Student: The target is a Fis family transcriptional regulator from an unclassified Thiobacillus.

Target sequence: MRKRSKYRPRPVNPAAWQQTVEMQHPMTDDQLRDLGFAVHIAIERMRLGCSIEEDFGALAAAANVSLILCERGVASDQIDLVKRGQDALVLAAERNRRLGKWGFSGPEMQAVNAVIALHEQQIAAVPRALCRDAMREAIRRAQRGDVLSAVAA

Starting minibinder: MKLNEYFGYSLKDSKTKEKVKAIIKVLKKLSKDFKGDESDDEIELDEKELEIIFALLKKFPNSDFSPSDADRIVENAREYSKLNRFLVR

The two are predicted to dock like this:
Amino acid sequence: MRKRSKYRPRPVNPAAWQQTVEMQHPMTDDQLRDLGFAVHIAIERMRLGCSIEEDFGALAAAANVSLILCERGVASDQIDLVKRGQDALVLAAERNRRLGKWGFSGPEMQAVNAVIALHEQQIAAVPRALCRDAMREAIRRAQRGDVLSAVAA
Amino acid sequence: MKLNEYFGYSLKDSKTKEKVKAIIKVLKKLSKDFKGDESDDEIELDEKELEIIFALLKKFPNSDFSPSDADRIVENAREYSKLNRFLVR
């Protein structure tokens, strides 16, 4: 007799059930591309000096997700790399607040590129549910003020 | 500048042309000041926009997409941008 799950079935919309099953799998190449568009547009616009606040938001989100994934055992040995990228993003935001301009120094650009590369590897390797949960946790931390700095202008 | 005037021979197949149009449509939708016609392939581009297009084509060389995918791409990309301006501890 096989072990029985403790589960109580719910009446579900078949489309809702399909979405739940899909979240147990890694992102497809198309889903990774869709998410990567915002990140790669953002970093190129920061490099070119034509970025907007939403571009910074995409980079911050990637760094936050990467940090939480590291805390949860995904590339945990790289967490200091993530923190260096976060420090670069803090400096860029402080520069924007003081000078009204976005941009990275050479070392800052290298640090952010490193986090973006790690983020891509992490999200490609884990279930989408883990990425979703990491984003939700980042939102919760921001809402409760558990942040490095308030970077709002 | 028209697309084929700038890309030259590298825009010689219709799939690459469709990818470039999709990227342009995504860029315009992500702009706060987007007001243009999303399907117009006569769009004038500046040098910075062209650099972004080249970077995205290089980053996603095996992805098969077209202008019909742009709304989905933007919606998913905006999901990440919603997080905000904070770096969490």

Tutor: The structures and binding changes we discuss are predicted by computation, not observed in experiments.

Student: The first trial is F65W. The binder's loop residue Phe65 lies against the target's Arg33 and Phe37. Is this predicted to strengthen or weaken binding?

Tutor: Neither, so the starting design remains the reference. Trp65 keeps both contacts and hydrogen-bonds to the target's Asp34, but the binder's Asn76 loses its bond there, perhaps making an even trade.

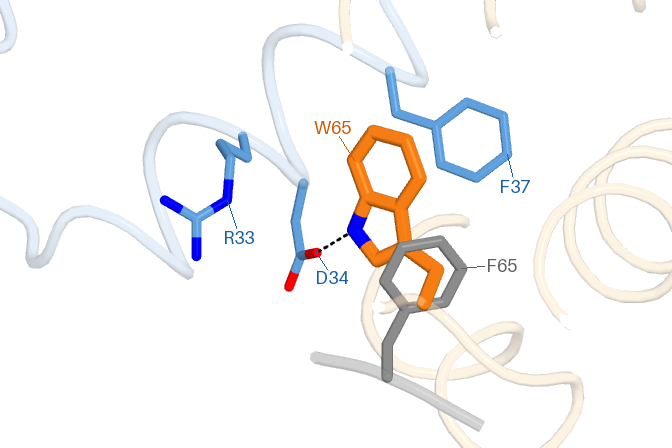
F65W beside the target's Arg33, Asp34 and Phe37, with the old side chain gray, the new one orange and target residues blue. Each close-up shows one of several predicted models, with close polar atoms joined by dashes; the description keeps to bonds found in a majority of the models.

Student: Consider A55W in helix 3, where alanine meets the target's Glu44. Does it raise, lower or preserve predicted binding?

Tutor: It preserves it. Tryptophan still rests on Glu44, so the extra bulk seems to fit without finding another partner.

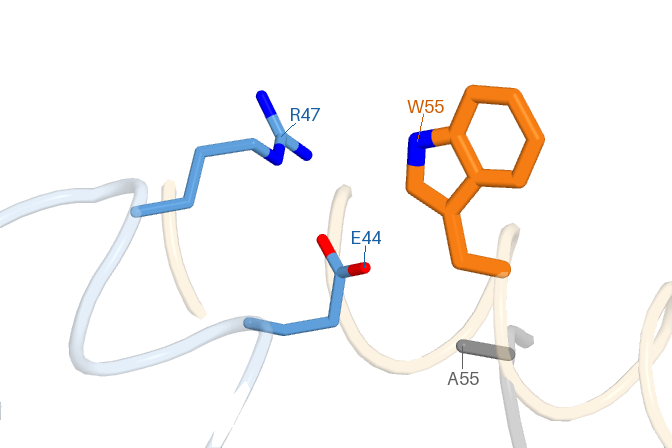
A55W with the target's Glu44 and Arg47.

Student: In helix 4, Leu83 touches the target's Met135 and Ile139. Should L83F give the target a stronger partner?

Tutor: No, an equivalent one in the model. Phe83 keeps Ile139 but leaves Met135, apparently serving as another adequate hydrophobic residue.

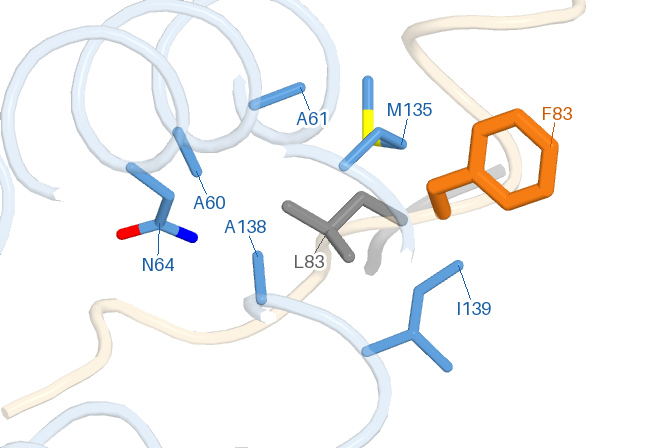
L83F near the target's Met135, Ala138 and Ile139.

Student: Loop residue Ser63 only grazes the target's Arg33. Is S63N expected to strengthen or weaken binding?

Tutor: Predicted binding stays about the same. Asn63 settles against Arg33, but that contact seems to add little.

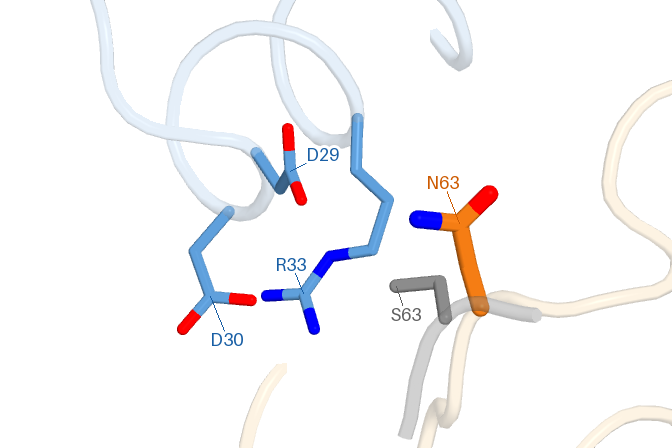
S63N with the target's Asp29, Asp30 and Arg33.

Student: Consider F86K in the binder's tail. Phe86 contacts the target's Ala142 and Val147, and its backbone hydrogen-bonds to Asn64. What happens to predicted binding?

Tutor: It is preserved. Lys86 gives up Ala142 but retains Val147 and the backbone bond, suggesting the ring is dispensable.

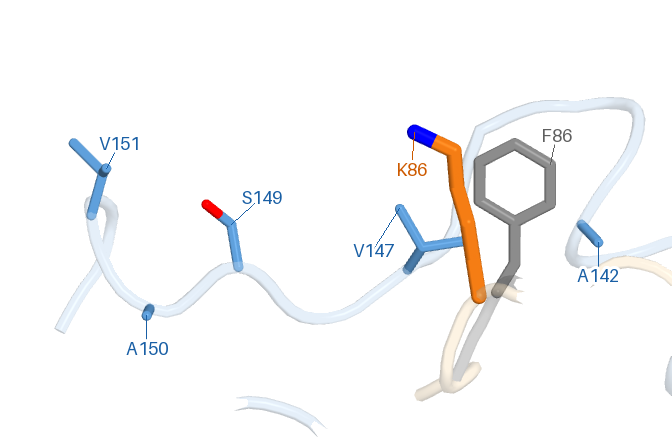
F86K near the target's Ala142 and Val147.

Student: Now two loop changes, F60K and L87F. Phe60 covers the target's Arg33, Gly36 and Phe37. Leu87 sits among its Ala60, Gln86, Leu89, Val90 and Leu148, with a backbone bond to Leu148. Is this a stronger partner?

Tutor: No, a far weaker one by prediction. Phe87 keeps those contacts and adds the target's Phe56. Lys60 abandons its patch for His40 and takes over the salt bridge to Glu120 from the binder's Lys59. Lost aromatic packing at 60 could be responsible, as could crowding at 87; the pair cannot separate them.

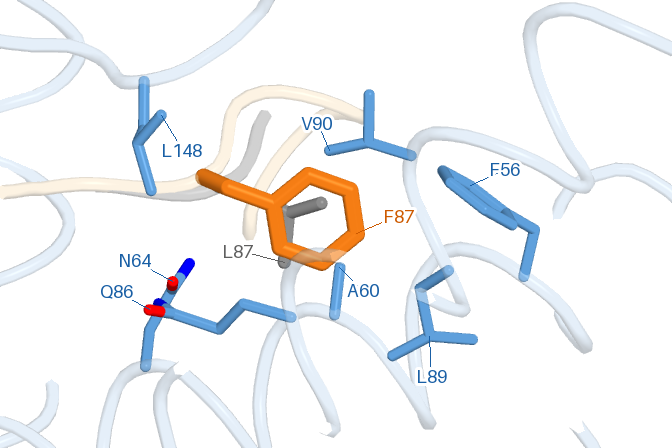
L87F among the target's Phe56, Ala60, Gln86, Leu89, Val90 and Leu148.

Student: L87N and V88F alter that same leucine and its neighbor. Val88 contacts the target's Asn64, Ala138 and Arg141, with backbone bonds to Asn64 and Gln86. Do they strengthen or weaken binding?

Tutor: They are predicted to weaken it. Both new residues scarcely reach the target, and the binder's Phe86 and Arg89 lose backbone bonds too. A polar residue at 87, a bulky one at 88, or both may dislodge the tail.

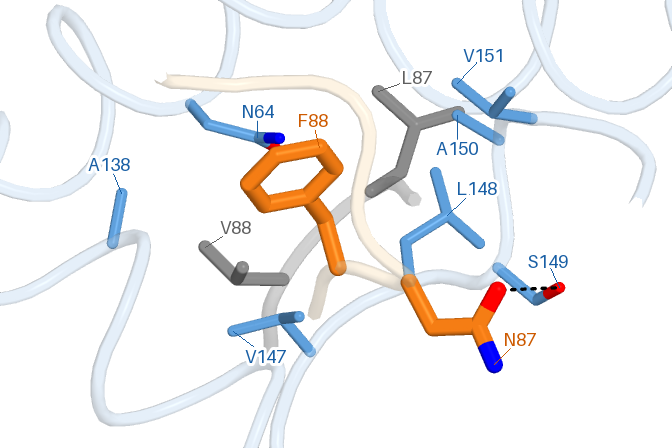
L87N and V88F near the target's Asn64, Ala138, Val147 and Leu148.

Student: Consider K32G with L56I. Lys32, in a loop, has no lasting target contact; Leu56, in helix 3, touches the target's Ile41. Does predicted binding rise, fall or hold?

Tutor: It holds. Gly32 remains out of contact, while Ile56 touches the target's Phe37 and His40 as well as Ile41. Similar hydrophobic side chains seem to do similar work here.

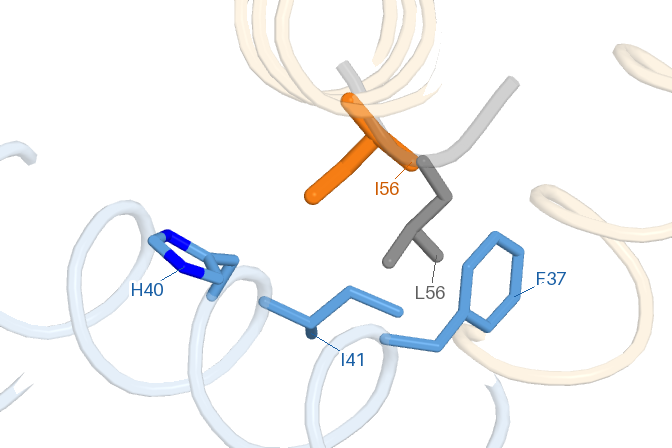
L56I with the target's Phe37, His40 and Ile41.

Student: L87E alone replaces the leucine nestled by the target's Ala60, Leu89 and Val90. Should it make a stronger partner?

Tutor: No, a weaker one is predicted. Glu87 finds no stable contact, and the binder's Phe86 loses its bond to the target's Asn64. This isolates position 87: burying a carboxylate in that largely nonpolar pocket is probably too costly.

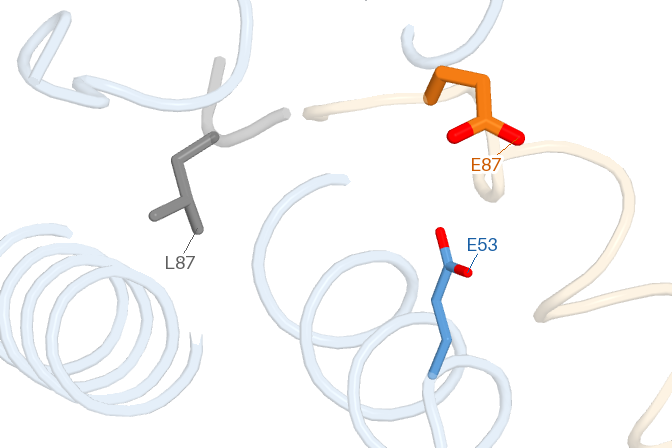
L87E with the target's Glu53, the old binder overlaid on the new pose.

Student: Next come D64A and N76R. Loop residue Asp64 brushes the target's Arg33, and Asn76 in helix 4 hydrogen-bonds to its Asp34. Is binding strengthened or weakened?

Tutor: It is predicted to strengthen, and this becomes the reference, with both changes kept. Ala64 makes a backbone hydrogen bond to the target's Arg33, and Arg76 lies against Leu35. The loop may seat better, or arginine's long chain may add useful packing, but neither change can take sole credit.

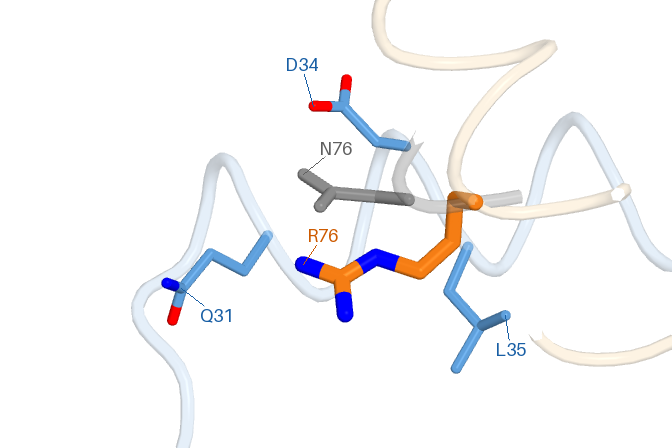
N76R beside the target's Gln31, Asp34 and Leu35.

Student: Consider S81K with L83Y, both in helix 4. Ser81 now touches the target's Glu54 and Gly57, and Leu83 its Ala61, Met135 and Ile139. Do they raise, lower or preserve predicted binding?

Tutor: They lower it. Lys81 loses Gly57, Tyr83 loses Ala61, and the binder's Arg76 leaves the target's Leu35. Larger residues may hinder the helix's approach. Since phenylalanine was tolerated at 83 earlier, the lysine or the tyrosine hydroxyl is more suspect than the ring.

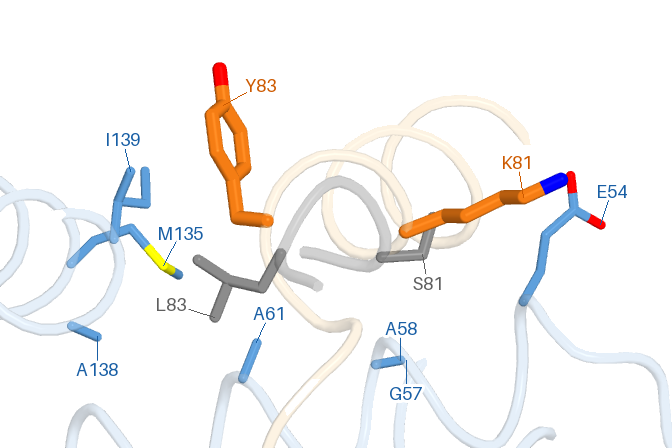
S81K and L83Y with the target's Glu54, Gly57, Ala61, Met135 and Ile139.

Student: Val88 lies against the target's Asn64, Ala138, Arg141 and now Ala142. Should V88I give a stronger partner?

Tutor: No, an equivalent one computationally. Ile88 keeps its backbone bonds and reaches the target's Leu67 and Ile68, but leaves Ala142, while the binder's Arg85 loses a salt bridge to Glu53. There seems to be room for an extra carbon, without net benefit.

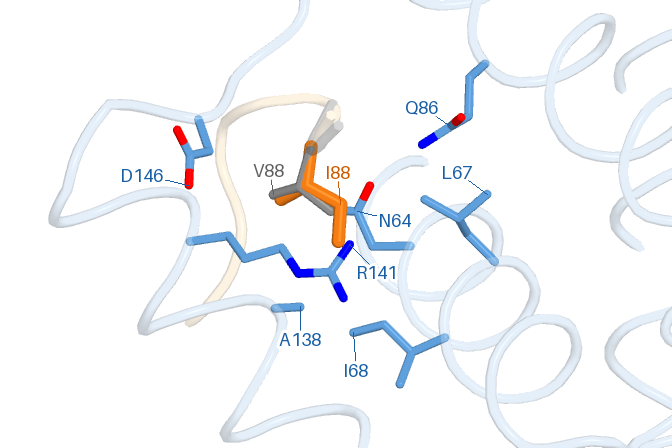
V88I among the target's Asn64, Leu67, Ile68, Ala138 and Arg141.

Student: Phe60 currently covers the target's Gly36, Phe37 and His40. Is F60Y predicted to strengthen or weaken binding?

Tutor: Neither. Tyr60 retains that packing and hydrogen-bonds to the backbone of Gly36 and Phe37. Those bonds may only repay the cost of taking the hydroxyl out of water.

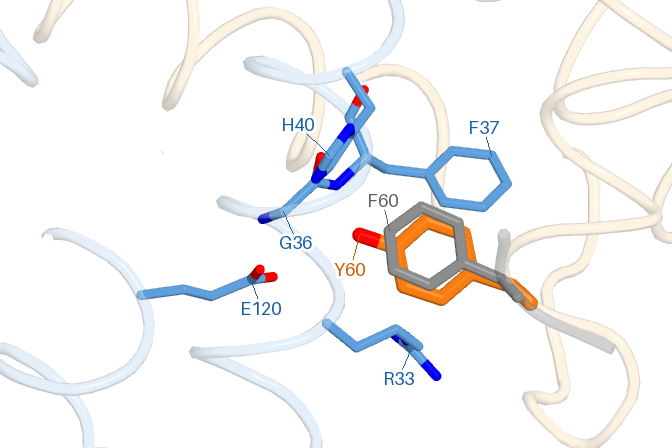
F60Y with the target's Gly36, Phe37 and His40.

Student: Consider N84G at the end of helix 4, where asparagine touches the target's Ala142. Which way does predicted binding go?

Tutor: It rises, and Gly84 joins the reference. Glycine only skims the target's Gly57, Ala60, Ala61 and Asn64, but the binder's Leu27, Arg76 and Ala77 gain contacts with Ile41, Asp34 and Ala38, respectively. Removing the side chain may let the helix settle or the tail turn more easily, despite Arg85 losing its salt bridge.

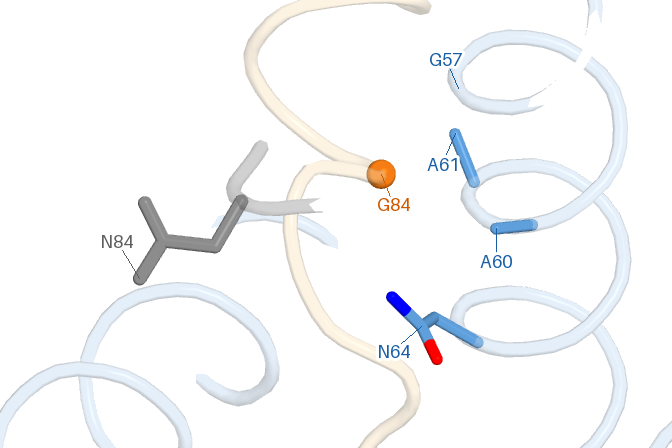
N84G near the target's Gly57, Ala60, Ala61 and Asn64, the old binder overlaid on the new pose.

Student: F60I and V88P replace the ring over the target's Gly36, Phe37 and His40, and the valine bonded to its Asn64 and Gln86. Is this a stronger partner?

Tutor: No, a weaker one in the model. Ile60 keeps only Phe37. Pro88 loses the Ala138 contact and the bond to Asn64, consistent with proline lacking a backbone NH. Either change could account for the drop.

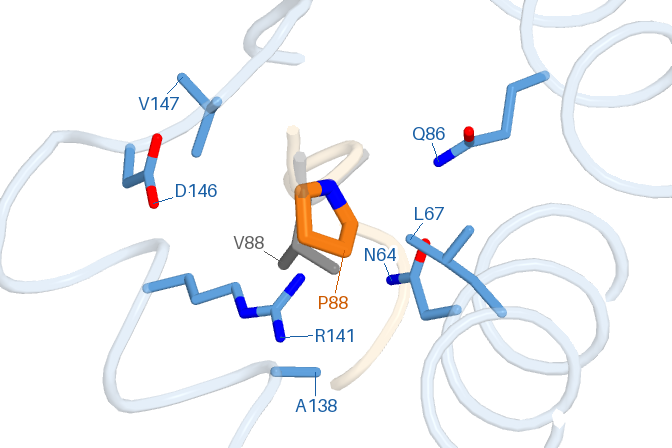
V88P with the target's Asn64, Gln86, Ala138 and Arg141.

Student: Arg72 in helix 4 forms a salt bridge with the target's Asp34 and sits near its Arg33. Does R72K strengthen or weaken binding?

Tutor: It is predicted to strengthen it, so Lys72 enters the reference. Lysine hardly contacts Asp34, but the binder's Asp69 now meets Arg33, and Ser81 bonds to the backbone of the target's Glu54. Easing repulsion between the arginines plausibly outweighs the lost salt bridge.

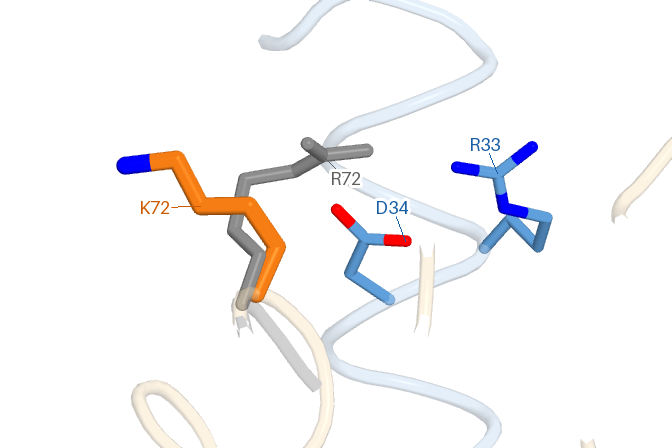
R72K with the target's Arg33 and Asp34.

Student: Consider L83A with L87R. Leu83 contacts the target's Ala61, Met135 and Ile139, and Leu87 its Ala60, Leu89 and Val90. Is predicted binding raised, lowered or preserved?

Tutor: Lowered, so neither is kept. Ala83 retains only Met135 of those partners. Arg87 forms a salt bridge with the target's Asp87 but loses Ala60, Leu89 and the backbone bond to Leu148. The new charge pair apparently cannot offset the combined losses.

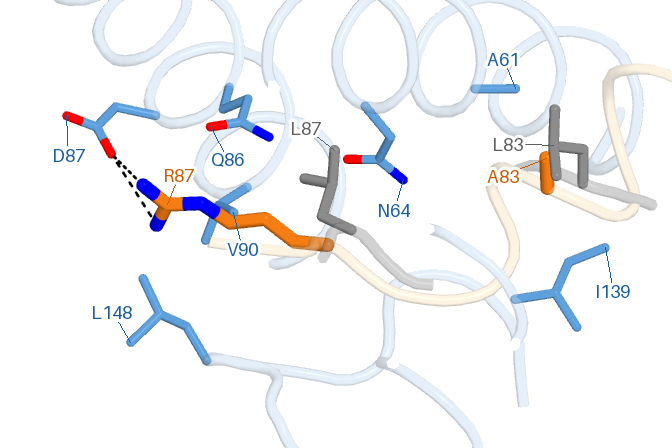
L83A and L87R with the target's Ala61, Gln86, Asp87, Val90, Ile139 and Leu148.

Student: Which design comes out best overall?

Tutor: The one carrying D64A, R72K, N76R and N84G. It has a confidently modelled interface and is predicted to bind far better than the start.

Final sequence: MKLNEYFGYSLKDSKTKEKVKAIIKVLKKLSKDFKGDESDDEIELDEKELEIIFALLKKFPNSAFSPSDADKIVERAREYSKLGRFLVR

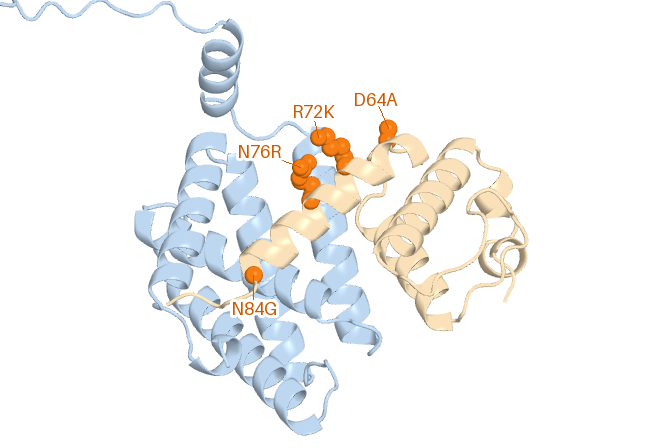
The final complex, with the target pale blue, the binder pale orange and side chains differing from the start as orange spheres.

Student: What does this target want from a binder?

Tutor: The predictions favor hydrophobic cover along the target helix bearing Phe37 and Ile41, supplied by the binder's Ile23, Val26, Leu56, Phe60, Phe65 and Ile73. An aromatic ring looks preferable at 60, though both alternatives without one came with another change. Tyr80, never varied, lies among the target's Leu35, Val39, Ala61 and Ala62 and hydrogen-bonds to His119.

They also favor a tail held by backbone bonds to the target's Asn64, Gln86, Asp146 and Leu148, with leucine at binder position 87 and valine or isoleucine at 88. Just before it, 83 suits a sizable nonpolar residue and 84 suits glycine. Near the target's Arg33 and Asp34, lysine does better than arginine at 72, and Ala64 with Arg76 is favored as a pair.

Avoid glutamate at 87, and be wary of other polar residues there, of phenylalanine or proline at 88, and of enlarging 81 and 83 together. Extra contacts alone, or a salt bridge bought with lost packing, need not improve predicted binding.